An exposed methionine on a helix of the target, a DUF2116 family Zn-ribbon domain-containing protein from a Bacteroidales bacterium, lies at the centre of the site approached here by a 118-residue nanobody. All structures and binding outcomes below are computed predictions, and none comes from an assay.

Target sequence: MGYDKNIRKMPVCLECGNRIRYGRTDKKFCCEDCRTKHHNDLARAGRSFRNKVIAIINRNYEILDGILRMGMDSADLVDLSALGFAPGMVTSYRHIGKHDVFTCYDIKYIMTKTRIYSIVKINNLSVNLQIKTEMKDQ

Starting nanobody: QVQLVESGGGLVQAGGSLRLSCAASGSGSRIRVAGWYRQAPGKQRDFLAVILEDGGALYADSVKGRFTISRDNAKNTAYLQMNSLKVEDTAVYYCAAVTAANRDTRYWGQGTQVTVSS

A model of the two together, with the target as the first chain:
Amino acid sequence: MGYDKNIRKMPVCLECGNRIRYGRTDKKFCCEDCRTKHHNDLARAGRSFRNKVIAIINRNYEILDGILRMGMDSADLVDLSALGFAPGMVTSYRHIGKHDVFTCYDIKYIMTKTRIYSIVKINNLSVNLQIKTEMKDQ
Amino acid sequence: QVQLVESGGGLVQAGGSLRLSCAASGSGSRIRVAGWYRQAPGKQRDFLAVILEDGGALYADSVKGRFTISRDNAKNTAYLQMNSLKVEDTAVYYCAAVTAANRDTRYWGQGTQVTVSS
Repeated sequence: MGYDKNIRKMPVCLECGNRIRYGRTDKKFCCEDCRTKHHNDLARAGRSFRNKVIAIINRNYEILDGILRMGMDSADLVDLSALGFAPGMVTSYRHIGKHDVFTCYDIKYIMTKTRIYSIVKINNLSVNLQIKTEMKDQ
Repeated sequence: QVQLVESGGGLVQAGGSLRLSCAASGSGSRIRVAGWYRQAPGKQRDFLAVILEDGGALYADSVKGRFTISRDNAKNTAYLQMNSLKVEDTAVYYCAAVTAANRDTRYWGQGTQVTVSS
């Protein structure tokens, strides 16, 4: 009877760590419950990480949107970093001419070592006209 | 309709302090982002400070270290604490806010005069 030698060569379950008692020697899970739990935990961890990255990008957006709506089109990176701005967390980048042009969702800006400037909403170039209208006390 | 009302302006000696208030009222008036500006006679309106929804603040270089913007969400009010006032700070001070009523509209107060005497 060779059952002991087959059991000794069987892998351990990737989820619970128990030695798999039967089946093929390339089996990864001892049961369907362990397989399902393992895959669900991996999917949950993947969603959790992406949500953390999105939260960082969303914070950048709220800082940029808030200052832009109040009429700022530039700021020092040291001041932005104190608010939680993460300069490397962008939605797109293009090098155009001599400038590094970044976006955070629908906000575009130019960044140097020490500042961001030319902050503008893409397809919302009427922000200056809206500011002028608002100053007339609606 | 959202209304912003500034208060706390007046006459103060150089080196003195004033605290300006900007109270928002009306339907949908909850302040999301607020800012302070000033305009001296014959000059353009200058940005001074902004306060974000979570209380984070940015300042113009001309007032860093002397002015502090703050907010009290329970009172739906933004403040500008002005210390070490100089004659060149003499201006009409305006508040503005983006509120819950419309994220694309910046509402303005009527302004309050600050006069700094030497």

Numbering is sequential along each chain and follows no antibody scheme. The methionine, target Met70, is surrounded by binder Val33, Tyr37, Val50 and Arg106. Nearby, binder Leu52 and Leu58 cover mostly nonpolar surface, while binder Asp54, Lys64 and Asp104 form salt bridges with target Arg59, Asp79 and Arg69, respectively. Every edit is made in the binder, and each variant is built on and compared with the running best, initially the starting nanobody.

## Variant 1

Arg30 to Ser shortens a CDR1 residue that has no persistent contact with the target. The edit is predicted to be about binding-neutral and is not kept. Serine makes no lasting contact either, which probably explains the indifference.

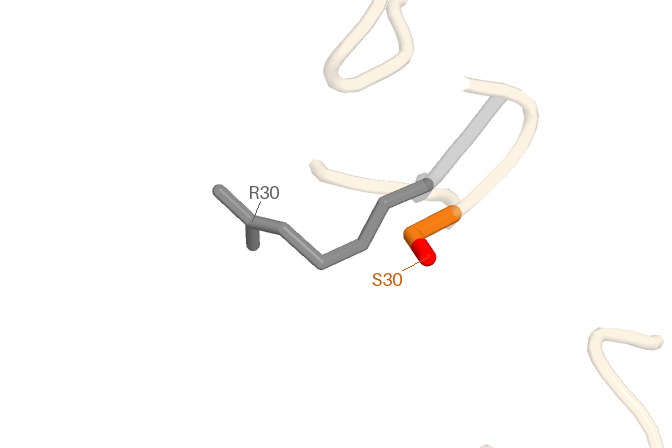
Arg30 to Ser, with no target residue near enough to draw; close-ups show the old side chain in gray, the new one in orange and target residues in blue. Throughout, dashed lines are the polar contacts of just the one model drawn; the text follows the consensus of the predictions, so the two can differ.

## Variant 2

Leu52 to Arg replaces a CDR2 side chain resting against target Ile63 and Gly66. Predicted binding under this edit is severely impaired. The variant cannot be placed reliably on the target, plausibly because a long, charged side chain fits poorly against this nonpolar stretch of helix.

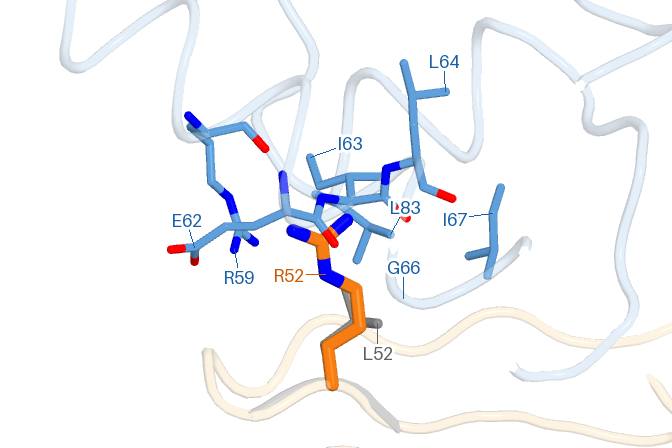
Arg52 overlaid on the earlier design's pose, near target Arg59, Glu62, Ile63 and Gly66.

## Variant 3

Gly35 to Val in CDR1 accompanies Tyr107 to Lys in CDR3. The glycine grazes target Met70, and the tyrosine has no regular partner on the target. Given both edits, the model would expect greatly diminished binding. No dependable pose emerges. Valine may crowd the methionine, but its effect cannot be separated from that of the lysine.

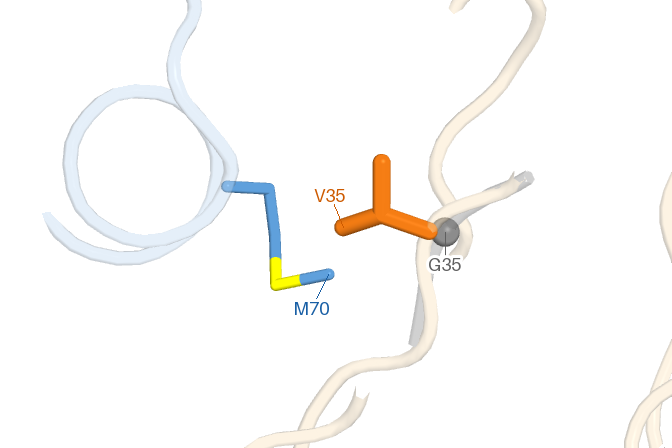
Gly35 to Val overlaid on the earlier design's pose, beside target Met70.

## Variant 4

Arg30 to Ser returns with Thr105 to Val in CDR3; neither original residue consistently touches the target. In this model, the pair appears to leave the nanobody better at binding, and both edits are carried forward. The new residues also stay clear of lasting contact, so the interface offers no explanation. Since Ser30 alone changes little, the comparison points to Val105, although it is never tried without the serine.

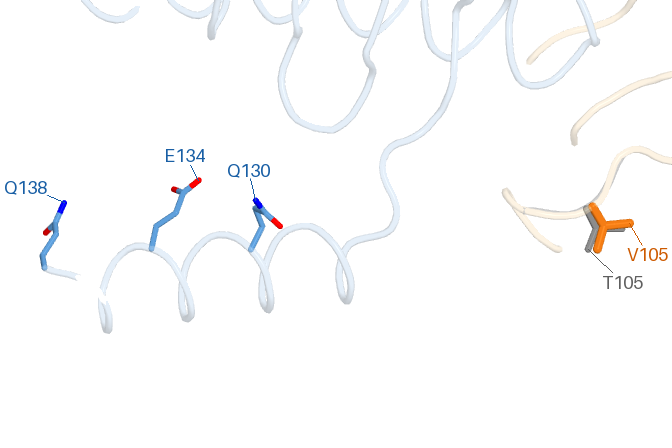
Thr105 to Val, with target Gln130, Glu134 and Gln138.

## Variant 5

Leu58 to Phe enlarges a CDR2 residue seated among target Ile67, Met72, Asp79 and Leu83. Predicted affinity after the edit stands far below that of the running best. The ring keeps those neighbours and also reaches target Ile63, Ala75 and Leu80. Wider contact is evidently insufficient, and the rigid ring may suit the shape of this patch less well than leucine does.

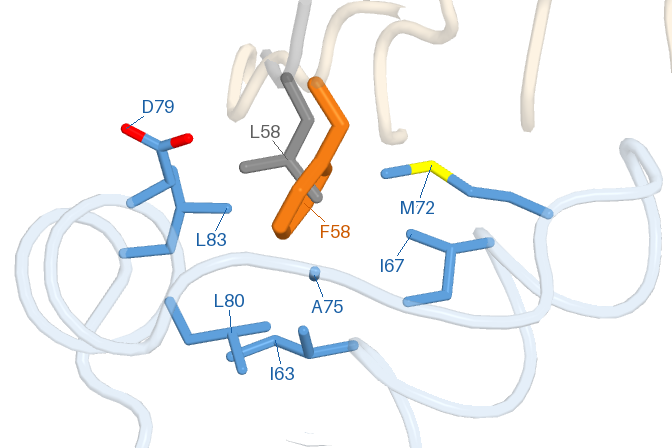
Leu58 to Phe among target Ile63, Ile67, Met72, Asp79, Leu80 and Leu83.

## Variant 6

Gly35 to Phe, made alone, introduces a ring where the binder only brushes target Met70. Modelled binding by this variant trails that of the running best by a wide margin. Its placement on the target is uncertain. As with the valine tried here, a side chain may occupy space that the methionine needs.

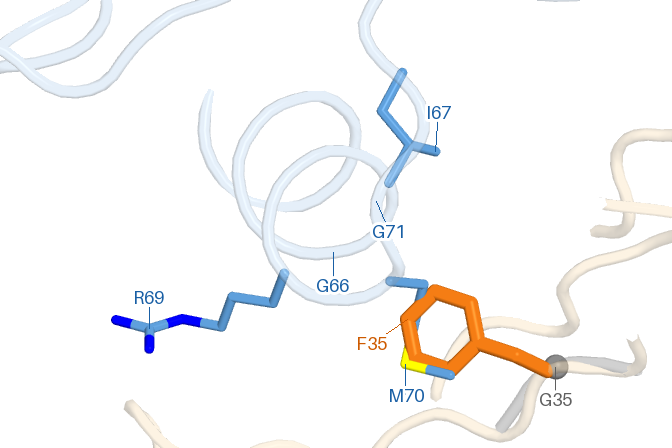
Phe35 overlaid on the earlier design's pose, near target Gly66, Arg69, Met70 and Gly71.

## Variant 7

Leu58 to Val shortens the side chain that meets target Ile67, Met72, Asp79 and Leu83. The edit is a large predicted loss for binding. Valine retains Met72 and Leu83 but no longer reaches Ile67 or Asp79, suggesting that nonpolar character needs sufficient length here.

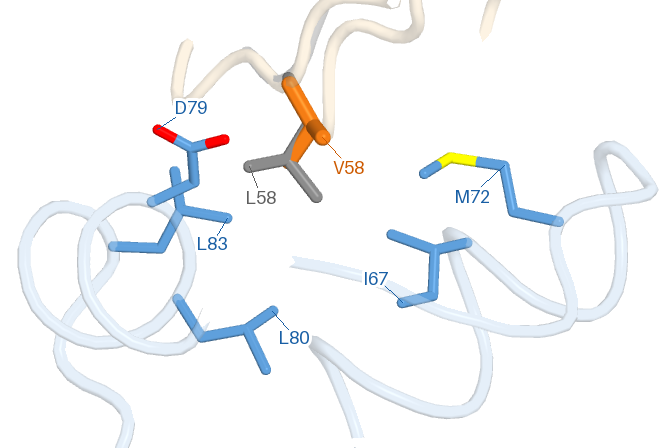
Leu58 to Val, with target Ile67, Met72, Asp79, Leu80 and Leu83.

## Variant 8

Val98 to Lys and Arg106 to Tyr both alter CDR3. Val98 lies against target Arg69, while Arg106 hydrogen-bonds to the backbone of target Arg69 and Met70 and leans on the methionine. Computed binding under these edits is heavily impaired, and no trustworthy pose results. Lysine could repel Arg69, and tyrosine is unlikely to reproduce arginine's hydrogen bonds; either might be responsible.

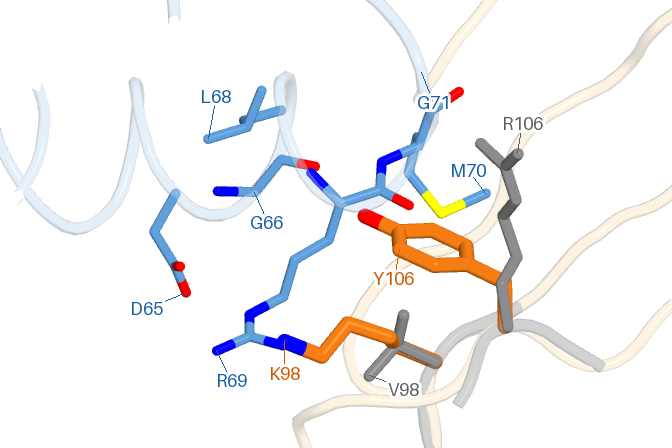
Val98 to Lys and Arg106 to Tyr overlaid on the earlier design's pose, near target Arg69, Met70 and Gly71.

## Variant 9

Asp104 to Tyr changes the CDR3 residue that forms a salt bridge with target Arg69. Given this edit, the model would expect diminished binding. Tyrosine makes only glancing contact with Arg69, and binder Arg103 now sits close to that like charge. The acid probably both holds the target arginine and offsets the loop's positive charge.

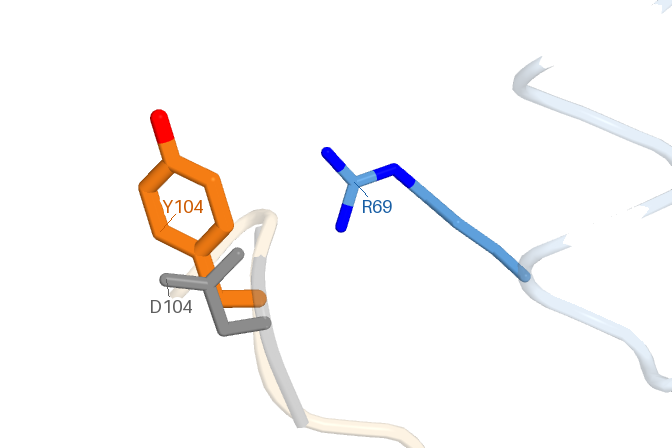
Asp104 to Tyr beside target Arg69.

## Variant 10

Leu58 to Ser puts a small polar residue in place of the contact with target Ile67, Met72, Asp79 and Leu83. In this model, the edit appears to leave the nanobody much worse at binding. The complex is no longer well defined. Serine presumably leaves the patch uncovered, consistent with the result for valine.

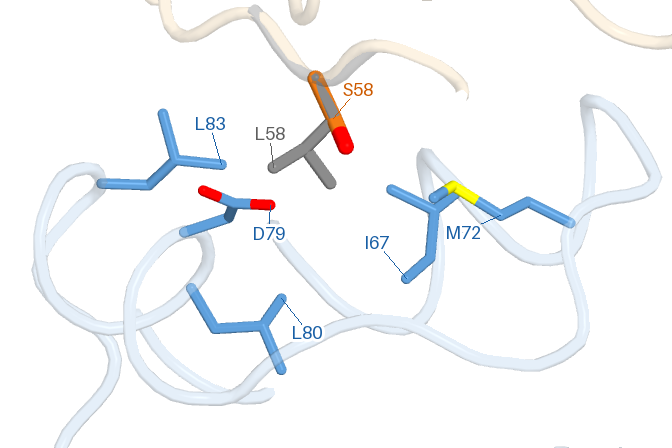
Ser58 overlaid on the earlier design's pose, facing target Ile67, Met72, Asp79, Leu80 and Leu83.

## Variant 11

Arg32 to Tyr changes a CDR1 residue with no sustained target contact. Predicted affinity after the edit stands above that of the running best, and Tyr32 is retained. It hydrogen-bonds to target Glu62 and Asp65 and lies against Asp65 and Gly66, while binder Arg103 gains salt bridges to the same acids.

Elsewhere, binder Glu53 approaches the like-charged target Glu62, and target Asp76 loses both an unfavourable neighbour, binder Asp61, and a salt bridge with binder Lys64. The gain may therefore reflect a broader adjustment as well as the tyrosine's own contacts.

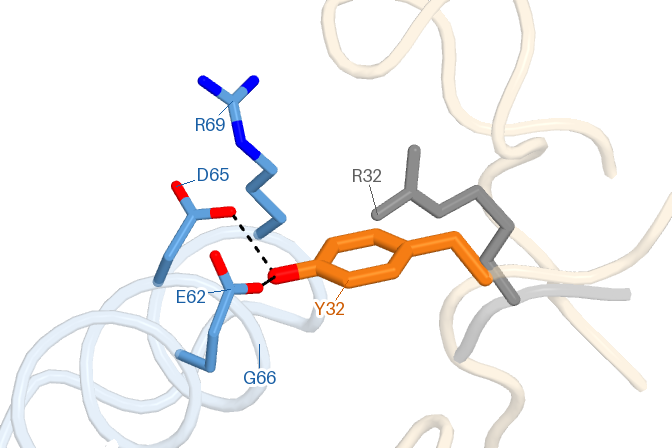
Arg32 to Tyr, with target Glu62, Asp65, Gly66 and Arg69.

## Variant 12

Val33 to Leu lengthens a CDR1 side chain touching target Gly66 and Met70. Modelled binding by this variant surpasses that of the running best, which it replaces. Leucine keeps both contacts and adds target Arg69, and binder Leu58 now reaches target Leu80.

In exchange, binder Tyr32 loses its hydrogen bond to target Glu62, binder Tyr37 stops pressing on target Met70, and binder Leu52 leaves target Gly66. Leucine probably fills the space over the helix more fully, enough to outweigh these losses.

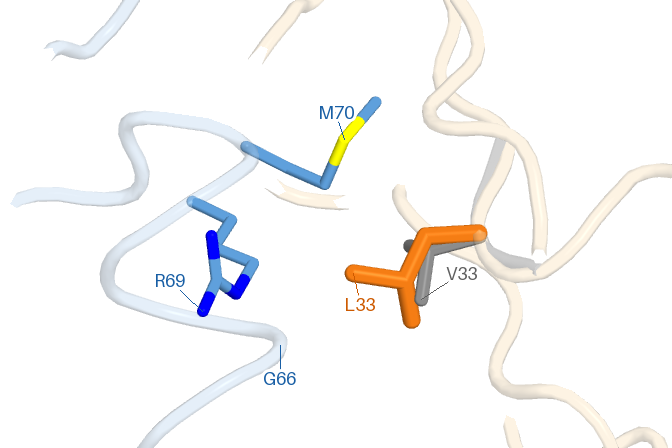
Val33 to Leu, with the old binder overlaid on the new pose, near target Gly66, Arg69 and Met70.

## Variant 13

Leu33 to Tyr is combined with Leu58 to Gly. The first leucine covers target Gly66, Arg69 and Met70; the second meets target Ile67, Met72, Asp79, Leu80 and Leu83. Together the edits are a major predicted loss for binding, leaving the pose unresolved. Removing the side chain at 58 could suffice, judging by the earlier substitutions, so tyrosine at 33 cannot be assessed separately.

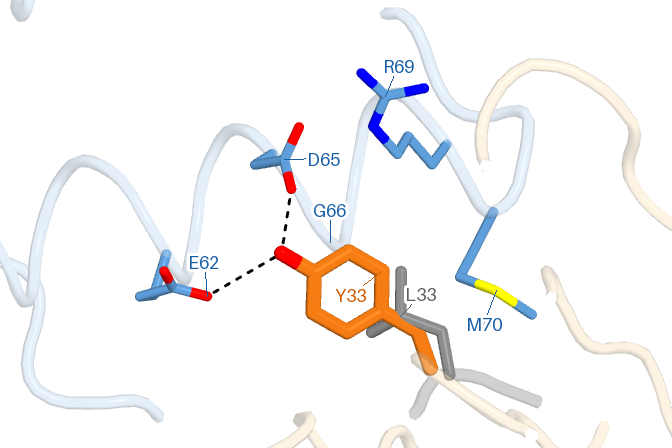
Leu33 to Tyr, with target Glu62, Asp65, Gly66, Arg69 and Met70.

## Variant 14

Ala57 to Arg and Tyr59 to Val flank binder Leu58, where the original residues lightly touch target Leu83 and Met72, respectively. Predicted binding under the pair is strongly impaired. Arg57 still just reaches Leu83, and Val59 skims target Asp79. Binder Leu58 loses target Leu80, while binder Asp61 nears the like-charged Asp79. A shift of this segment may be the cause, but neither edit is isolated.

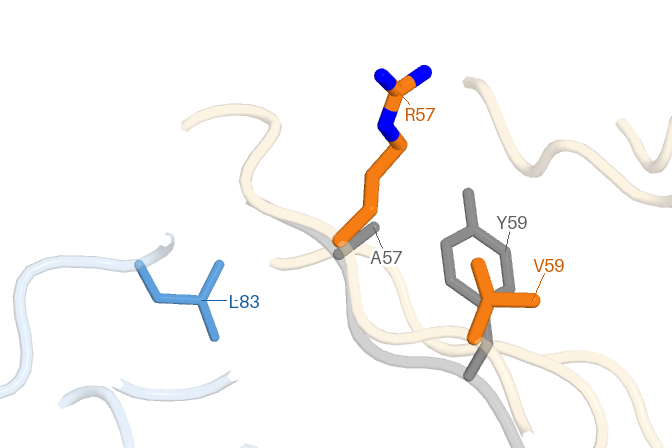
Ala57 to Arg and Tyr59 to Val, with target Leu83.

## Variant 15

Asp104 to Trp again replaces the salt-bridge partner of target Arg69. Given this edit, the model would expect sharply diminished binding. Tryptophan scarcely meets the arginine. Binder Phe47 and Leu52 pick up target Met70 and Gly66, respectively, while binder Leu58 loses target Leu80. As with tyrosine, an aromatic ring seems a poor substitute for the charge pair.

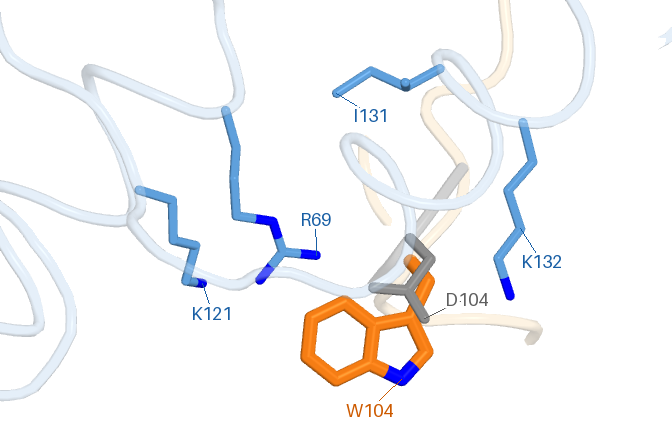
Asp104 to Trp, with target Arg69, Lys121, Ile131 and Lys132.

## Variant 16

Leu52 to Ile accompanies Arg106 to Gln. Leu52 contacts target Ile63, and Arg106 lies along target Met70 while hydrogen-bonding to the backbone there and at Arg69. In this model, the edits appear to leave the nanobody far worse at binding, with no convincing pose. Glutamine may be too short for those bonds, or isoleucine's branching may disturb the fit; the variant does not distinguish them.

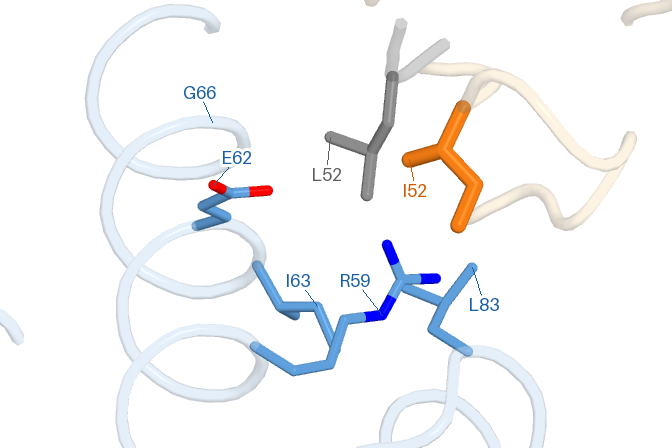
Leu52 to Ile, with target Arg59, Glu62, Ile63, Gly66 and Leu83.

## The resulting design

Variant 12 is the best overall, carrying Arg30 to Ser, Arg32 to Tyr, Val33 to Leu and Thr105 to Val. Its interface is modelled with confidence, and its predicted binding is far better than that of the starting nanobody.

Final nanobody: QVQLVESGGGLVQAGGSLRLSCAASGSGSSIYLAGWYRQAPGKQRDFLAVILEDGGALYADSVKGRFTISRDNAKNTAYLQMNSLKVEDTAVYYCAAVTAANRDVRYWGQGTQVTVSS

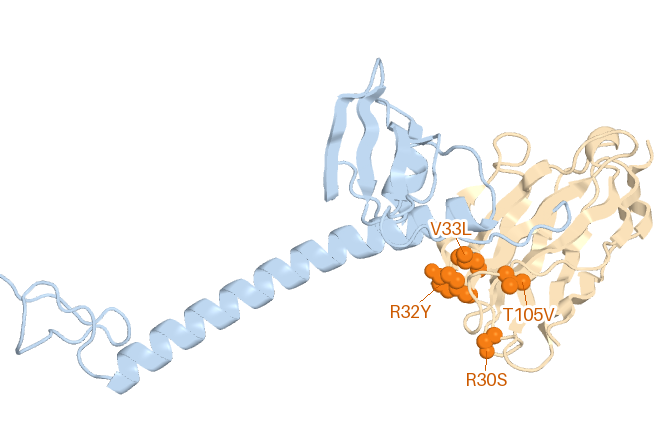
The final complex, with the target in pale blue, the binder in pale orange and side chains that differ from the start as orange spheres.

The predictions favor closely fitted aliphatic residues over the target's nonpolar surface: binder Leu33 over Gly66, Arg69 and Met70, Leu52 against Ile63, and Leu58 among Ile67, Met72, Leu80 and Leu83. They also favor an acid at binder 104 opposite target Arg69. Tyrosine is preferred to arginine at binder 32, although its contacts are not firm features of the final interface.

Binder Tyr37, Arg103 and Arg106 supply hydrogen bonds around target Arg69 and Met70; Arg106 seems worth keeping, though it is only ever changed alongside another residue. The binder's Phe47 and Val50 contacts and its Asp54 and Lys64 salt bridges persist but are untested. The predictions argue against bulk at binder 35, positive charge at 52, aromatic replacements at 104, and smaller or aromatic side chains at 58.